# What a Winged Helix-Turn-Helix Domain Asks of a Nanobody

The target is a winged helix-turn-helix domain-containing protein from Enterobacterales, and the sequence below may be only one domain of it. Proteins with this fold commonly bind DNA.

Target sequence: MQNDETDMHMDDRIYGFVLDENTLFKIDTRKILFYSEDNFDQSIFFKAISLNETQARLLIYLLTYRHNIVINKNDILKGVWDEFDMSSSNQRLWQTVNILRRKLKSAGLAYDLISNERGHGYSIDGGRIKVLHIY

The binder is a nanobody, a single antibody domain that grips mainly through three loops, CDR1 to CDR3. Every structure and every outcome here was computed by a prediction model; nothing has been checked at the bench.

Starting nanobody: QVQLQESGGGLVQPGGSLRLSCAASGRTISTLDSSWFRQAPGKEREFVAVAFWRAGLSFYADSVQGRFTVSRDDAKNTVYLQMNSLKPEDTAVYYCAILDDRSDDDVIVYWGQGTQVTVSS

This is the structural model for those sequences.
Amino acid sequence: MQNDETDMHMDDRIYGFVLDENTLFKIDTRKILFYSEDNFDQSIFFKAISLNETQARLLIYLLTYRHNIVINKNDILKGVWDEFDMSSSNQRLWQTVNILRRKLKSAGLAYDLISNERGHGYSIDGGRIKVLHIY
Amino acid sequence: QVQLQESGGGLVQPGGSLRLSCAASGRTISTLDSSWFRQAPGKEREFVAVAFWRAGLSFYADSVQGRFTVSRDDAKNTVYLQMNSLKPEDTAVYYCAILDDRSDDDVIVYWGQGTQVTVSS
């Protein structure tokens, strides 16, 4: 059963999303946090990759609708750009998705979170995603 | 700036319990996220638990899920790891890590010195 679009609004009570066992997206700081091991000396450290405001909104939007078989590109343009009085285009969406993919890869995410659905939009491999709520 | 001291380790029989403490000084840690790692002899340091205190949620490595619980006492500026149903494979040095991700580019991680936990008959 698929949720209606009424769930697309960001709940102020969401702290972030667990993307993998060792990877977290925190909304308030717009950072992807992960831990990594330095292969040279086997030490463990936490690292962060920052997202700008548009990149964070796009990632939040995609994660919010992760259960949709396809997240429609025109709906993404509306929700991420048009509602924030920004110009939008398919090229801008494509470029922003590519930036997100690169940042997720550099954070060490072990799977392809965002997939193209040719001509229609994107889909999310949501099986490992957990929503973290603020109390 | 922040100094962390773990305590509460020791020798325990399989099935037993221990509570580890991580006392912080130099700075209040109540607004920061907490984590626990461990390192067994001859192995890489591995994730055990993370607590996102503002969200009231914690995540655990699969190997400890359901047996370990993180908690804290803000008045004592201390984070805890309750370890139940201990197994020989839980034998390791346990490290507290306090995470400050408020800087623009990096997470600042404060590490403790570690406390030994040994589970054997």

Residues are numbered sequentially along each chain shown. The site on the target is built from strands and neighbouring loops. Its greasy part includes V18, L24, L33, Y35, F46 and L132. Around that lie charges: K26 and K31 are positive, while E21, D28 and E37 are negative.

In the starting model, the binder's CDR1 residue D33 paired with the target's K26. From CDR2, F52 packed on Y15 and L24, F59 packed on V18 and L132, and R54 paired with D28. From CDR3, D101 formed a salt bridge with K26, while L99, V107 and V109 leaned on F46. Each candidate below changed the best design so far, the parent. Try guessing each result from the mutations alone.

## G56P + L99V + R102E + S103D

After G56P + L99V + R102E + S103D, the predicted affinity for the target was lower, so the parent stayed. In the parent, CDR3's L99 packed on F46 and the backbone of S103 hydrogen-bonded to K31; G56 and R102 made only light contacts. The candidate's own pose was too uncertain to read. Valine is smaller than leucine, so L99V may have covered F46 less well, but four mutations came together and none can be blamed alone.

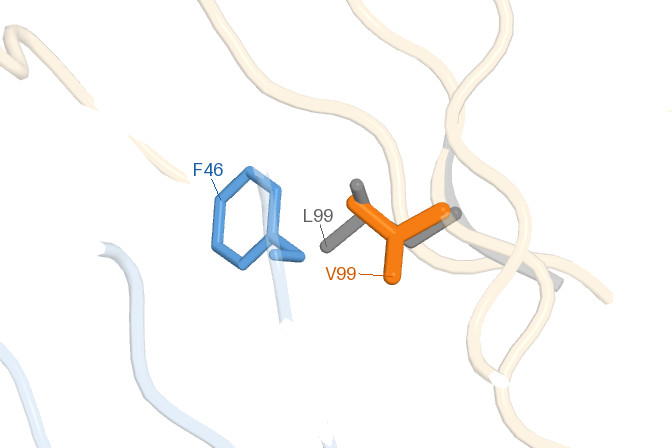
L99V near the target's F46, with the variant laid onto the earlier design's pose: old side chain gray, new one orange, target residue blue. These views use one predicted model apiece and draw its polar contacts as dashes; some don't hold up in repeat predictions, and the text doesn't count them.

## D101E

Introduced into the parent, D101E produced a predicted loss in binding to the target, and D101 was kept. This CDR3 aspartate sat against K26 and L33, with a salt bridge to K26 and a backbone hydrogen bond to K31. Glutamate carries the same negative charge on a longer side chain. Charge therefore can't explain the loss; the extra length may have suited this version of the loop poorly, though no reliable pose was available to show it.

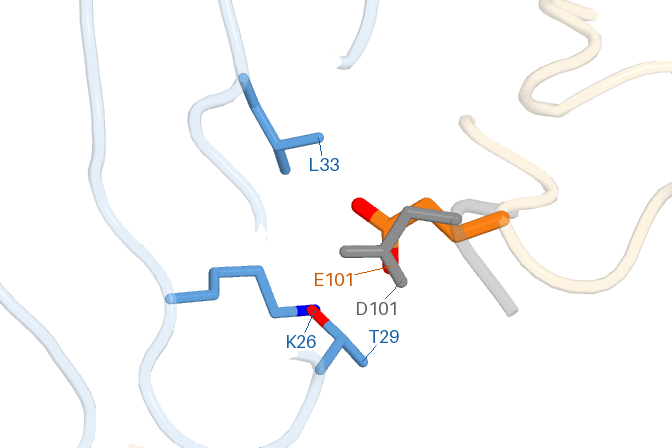
D101E near the target's K26, T29 and L33, with the variant laid onto the earlier design's pose.

## D105Q

Per the model, D105Q appeared to compromise binding, and the parent was unchanged. D105, also in CDR3, only grazed K31, A48 and S50. Glutamine is polar but uncharged, so the mutation removed a negative charge close to a lysine. That may have cost some attraction, although contacts this light are thin evidence and the new arrangement was not predicted with confidence.

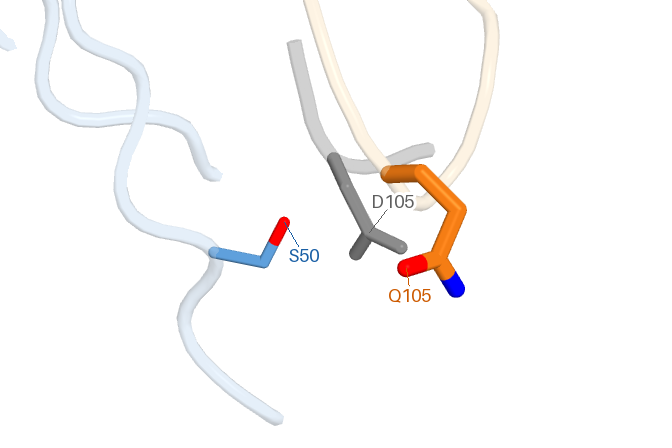
D105Q near the target's S50.

## F52W + G56F + D106N + V107M

The way I see it, F52W + G56F + D106N + V107M was a predicted loss for binding, and none of the four was carried forward. F52 had packed on Y15 and L24, and V107 on L33, F46 and A48. G56 and D106 sat at the edges, the latter lightly touching K31 and A48. D106N gave up a negative charge near K31, which may have contributed. With no dependable model of the candidate, the four effects can't be separated.

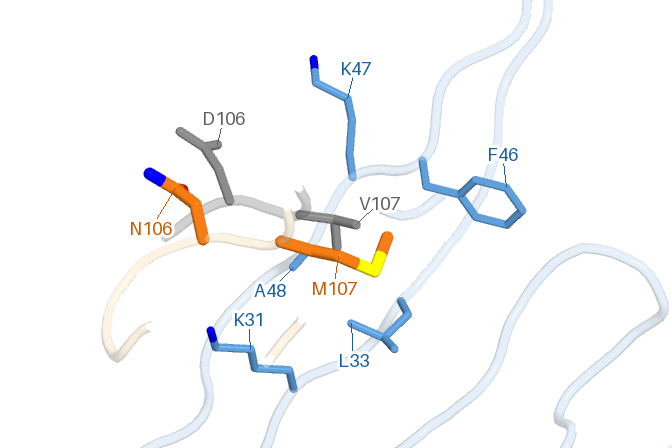
V107M and D106N near the target's K31, L33, F46, K47 and A48.

## F52W

After F52W, the predicted affinity for the target was lower, and F52 remained in the parent. Here the CDR2 mutation stood alone. Phenylalanine had packed on Y15 and L24; tryptophan is also aromatic and greasy, but bulkier. The likeliest reading is that the extra size did not fit this spot, though the prediction was too unsure of the new pose to confirm it.

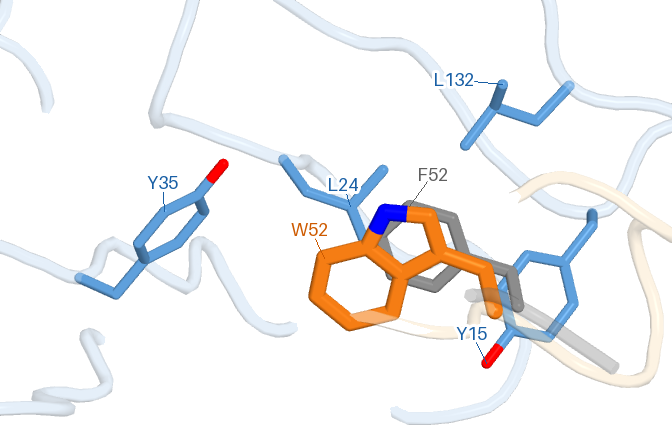
F52W near the target's Y15, L24, Y35 and L132.

## F52M + F59V + D101E + D105Y

Introduced into the parent, F52M + F59V + D101E + D105Y produced a predicted loss in binding to the target, leaving the parent as it was. Two CDR2 aromatics went at once: F52, from Y15 and L24, and F59, from V18 and L132. In CDR3, D101E kept its charge while D105Y lost one. Losing both rings may have weakened the greasy packing, but the candidate's contacts could not be read and the blame can't be divided.

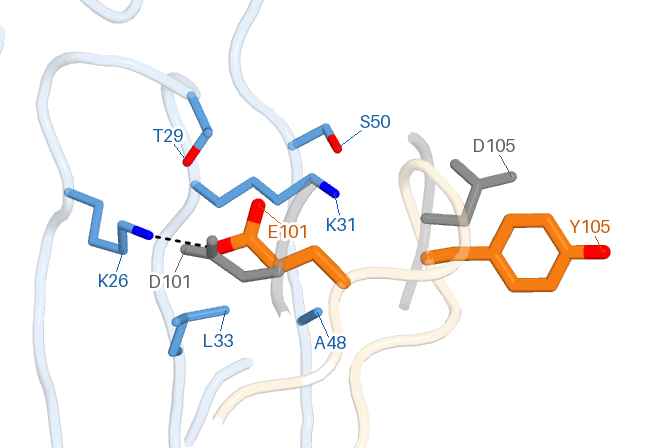
D101E and D105Y near the target's K26, T29, K31, L33, A48 and S50.

## S35F + F52Q

Per the model, S35F + F52Q appeared to compromise binding, and neither mutation was kept. S35, in CDR1, packed on F46, where a phenylalanine offers more greasy surface. F52Q did the opposite, placing a polar side chain where an aromatic ring had met Y15 and L24. That mismatch may have outweighed any benefit at position 35, but the pair was not separated and its pose was unclear.

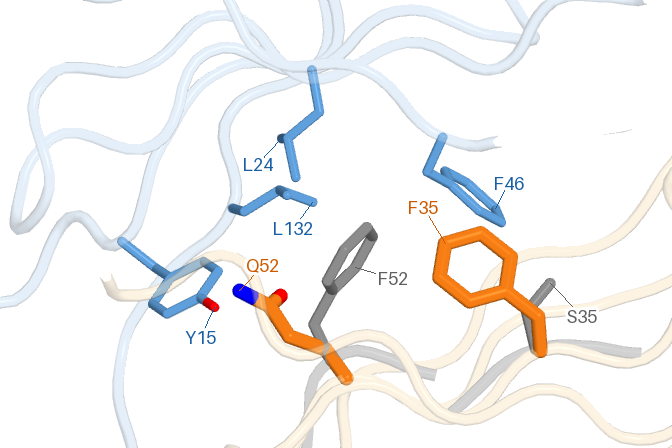
F52Q and S35F near the target's Y15, L24, F46 and L132, with the variant laid onto the earlier design's pose.

## G56V + V109L

The way I see it, G56V + V109L was a predicted loss for binding, so the parent held its place. G56 lightly touched Y135 from CDR2, and V109 packed on F46 from CDR3. Both mutations added greasy bulk, which might have been expected to help. The parent's contacts don't explain why it didn't, and the candidate's interface was not resolved well enough to say.

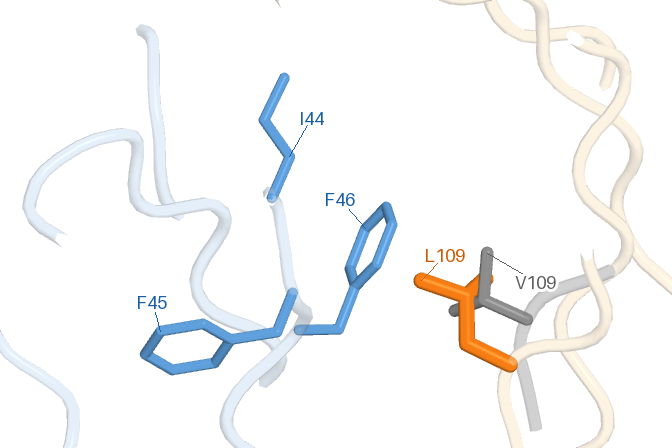
V109L near the target's I44, F45 and F46.

## D101P + R102S + S103W + D105E

After D101P + R102S + S103W + D105E, the predicted affinity for the target was lower, and the parent's CDR3 was retained. D101 had paired with K26, and the backbones of D101 and S103 had both hydrogen-bonded to K31. R102 and D105 contributed only light touches. Proline has no charge, so D101P could not keep the salt bridge to K26, a plausible part of the loss. No trustworthy pose showed what the other three did.

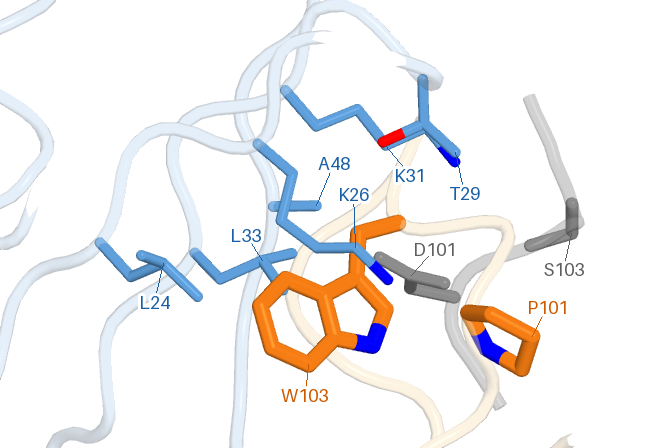
D101P and S103W near the target's L24, K26, T29, K31, L33 and A48, with the variant laid onto the earlier design's pose.

## F52L + G56V + D101Y + S103T

Introduced into the parent, F52L + G56V + D101Y + S103T produced a predicted loss in binding to the target, and all four were dropped. F52 had packed on Y15 and L24, D101 had paired with K26, S103 had used its backbone to reach K31, and G56 had brushed Y135. Tyrosine can pack and hydrogen-bond, but it lacks the negative charge that answered K26. That may have mattered, though the group can't be untangled and its pose was uncertain.

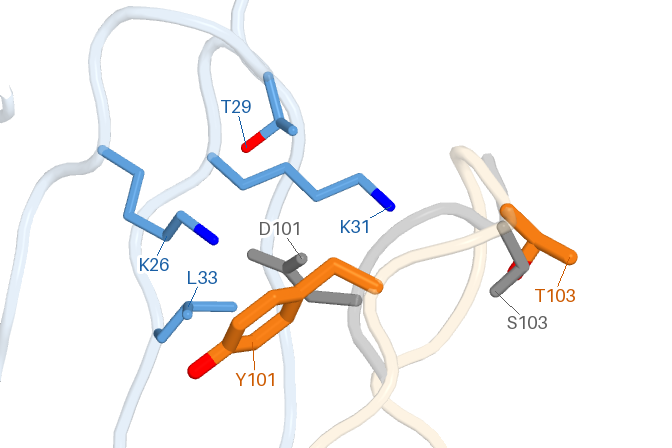
D101Y and S103T near the target's K26, T29, K31 and L33, with the variant laid onto the earlier design's pose.

## S103N + D106T

Per the model, S103N + D106T appeared to compromise binding, and the parent went on unchanged. S103 had hydrogen-bonded to K31 through its backbone, which a new side chain doesn't directly remove. D106 had lightly touched K31 and A48, and D106T took away its negative charge. Less attraction to K31 is one possible reason, but the two mutations were not tested apart and the new contacts remained unresolved.

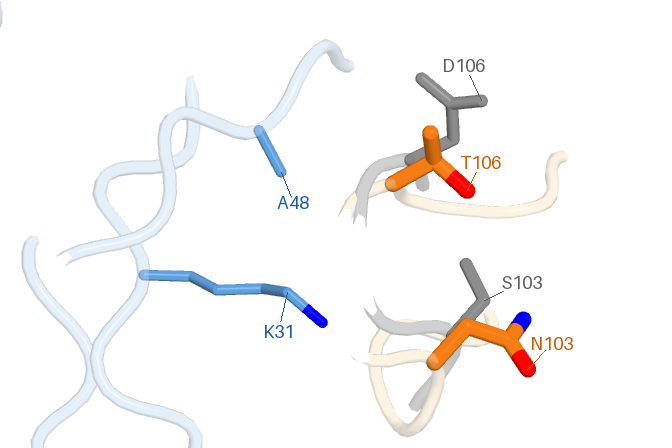
D106T and S103N near the target's K31 and A48.

## R54F + L99Y + D101N + D105F

The way I see it, R54F + L99Y + D101N + D105F was a predicted loss for binding, and the parent stayed. R54, in CDR2, had packed on Y15 and I134 and paired with D28. In CDR3, L99 had packed on F46, D101 had bridged to K26, and D105 had made light contacts. R54F and D101N each removed a charge from a salt bridge, which together may have hurt. The candidate's uncertain pose gives no way to rank the four.

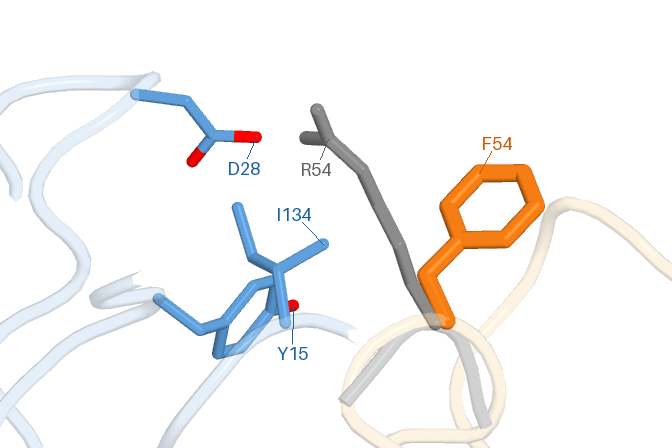
R54F near the target's Y15, D28 and I134, with the variant laid onto the earlier design's pose.

## S58V + F59R

After S58V + F59R, the predicted affinity for the target was higher, and both mutations entered the parent. F59 had packed on V18 and L132; R59 instead formed a salt bridge with E37. Position 58 had no steady target contact before or after. Opposite charges meeting at E37 probably helped, but the pair was not split, so S58V can't be ruled out as a contributor. Elsewhere, F37 and R45 gained packing on F45, while V107 lost its packing on L33.

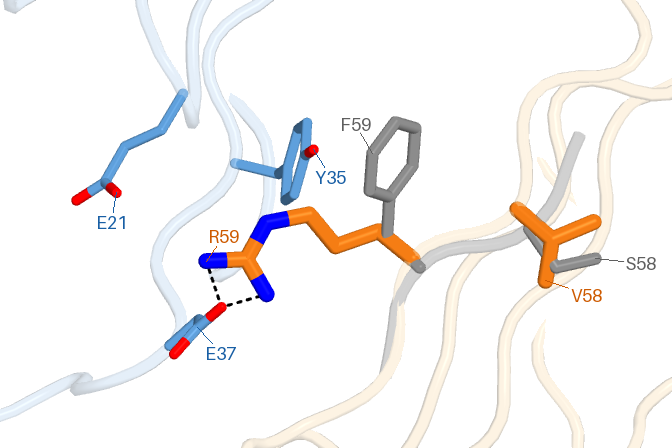
F59R and S58V near the target's E21, Y35 and E37, with the old binder laid onto the new pose.

## L57Y

Introduced into the parent, L57Y produced a large predicted gain in binding to the target, and Y57 was carried forward. In the parent, L57 had only lightly touched V18 and L132 from CDR2; tyrosine packed firmly on both. The larger aromatic side chain probably covers more of this greasy patch. Because L57Y was tested alone, the gain belongs to this mutation, at least in this parent.

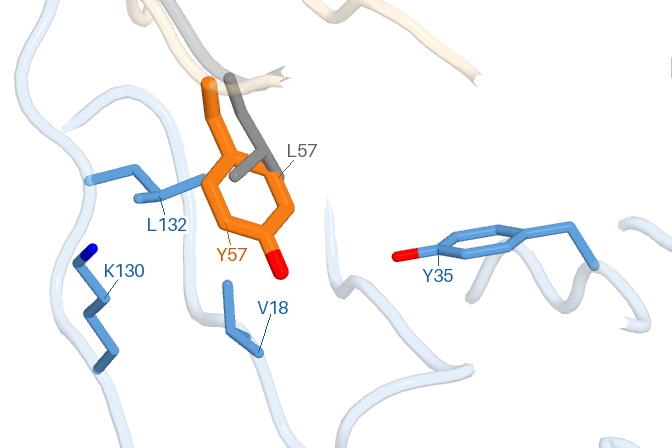
L57Y near the target's V18, Y35, K130 and L132.

## V50L + G56V + Y57M + D101Q

Per the model, V50L + G56V + Y57M + D101Q appeared to compromise binding severely, and the parent kept all four original residues. V50 had packed on Y35, Y57 on V18 and L132, and G56 had grazed Y135. D101 had paired with K26 and hydrogen-bonded to T29. Y57M removed an aromatic ring and D101Q a charge, and either could have contributed. The interface was not predicted confidently, so the shares are unknown.

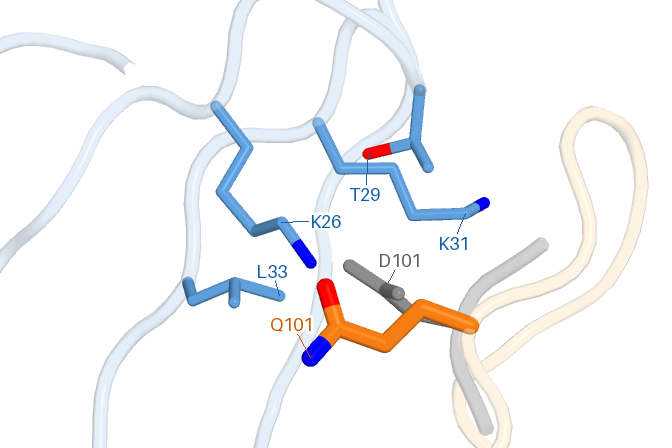
D101Q near the target's K26, T29, K31 and L33.

## S35F + V50T + R54L + D101E

The way I see it, S35F + V50T + R54L + D101E was a predicted gain for binding, and all four mutations joined the parent. F35 packed on Y35 as well as F46, and T50 still packed on Y35. L54 lost the salt bridge with D28 but kept its packing on Y15 and a backbone hydrogen bond with Y135. E101 kept the salt bridge with K26 and the hydrogen bond to T29. The added aromatic surface of F35 is one likely help, but credit can't be assigned within the group.

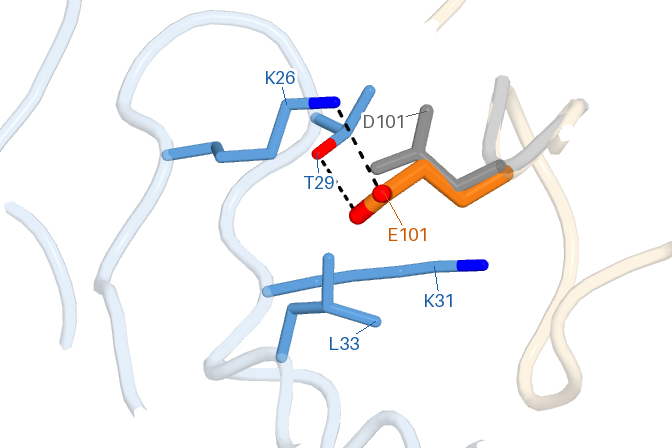
D101E near the target's K26, T29, K31 and L33.

## The best design

The overall best is this last candidate, predicted to bind far better than the starting nanobody. It carries S35F, V50T, R54L, L57Y, S58V, F59R and D101E.

Final nanobody: QVQLQESGGGLVQPGGSLRLSCAASGRTISTLDSFWFRQAPGKEREFVATAFWLAGYVRYADSVQGRFTVSRDDAKNTVYLQMNSLKPEDTAVYYCAILDERSDDDVIVYWGQGTQVTVSS

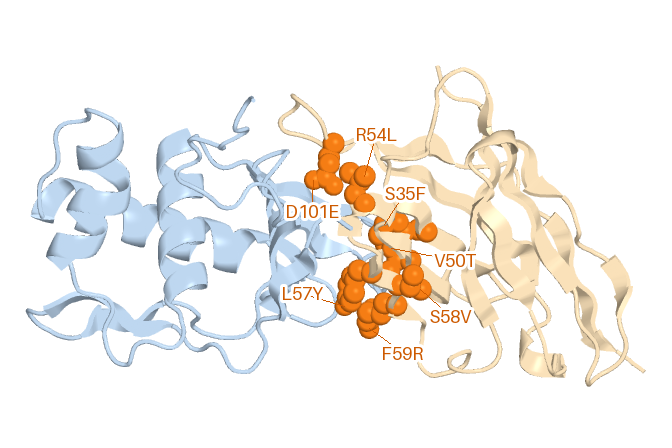
The whole final complex, with the target pale blue, the binder pale orange, and the side chains that differ from the start shown as orange spheres.

## What this target wants from a binder

The predictions favor a large aromatic side chain at binder position 57, facing the target's V18 and L132. Tyrosine there has the clearest support, since it was tested alone. Position 52 favors phenylalanine, against Y15 and L24: tryptophan lost on its own, and methionine, glutamine and leucine all appeared in losing groups.

At position 59, arginine suits the acidic neighbourhood of E21 and E37, with the caution that it arrived alongside S58V. Position 101 favors a negative charge facing K26. Proline, tyrosine, asparagine and glutamine all fell in losing groups. Glutamate lost alone in the starting design yet belonged to a winning group later, so its value seems to depend on the surroundings.

Phenylalanine at 35 can cover F46 and Y35, but it appeared in one losing pair and one winning group. Position 54 tolerated leucine in that same winning group, so its salt bridge with D28 does not look essential.

What to avoid is mostly loss of character: polar or oversized replacements at 52, and uncharged ones at 101. Keeping D105 is also sensible, since D105Q lost alone. Replacing G56 never featured in a gain, though it was always changed in company, so that warning is weaker.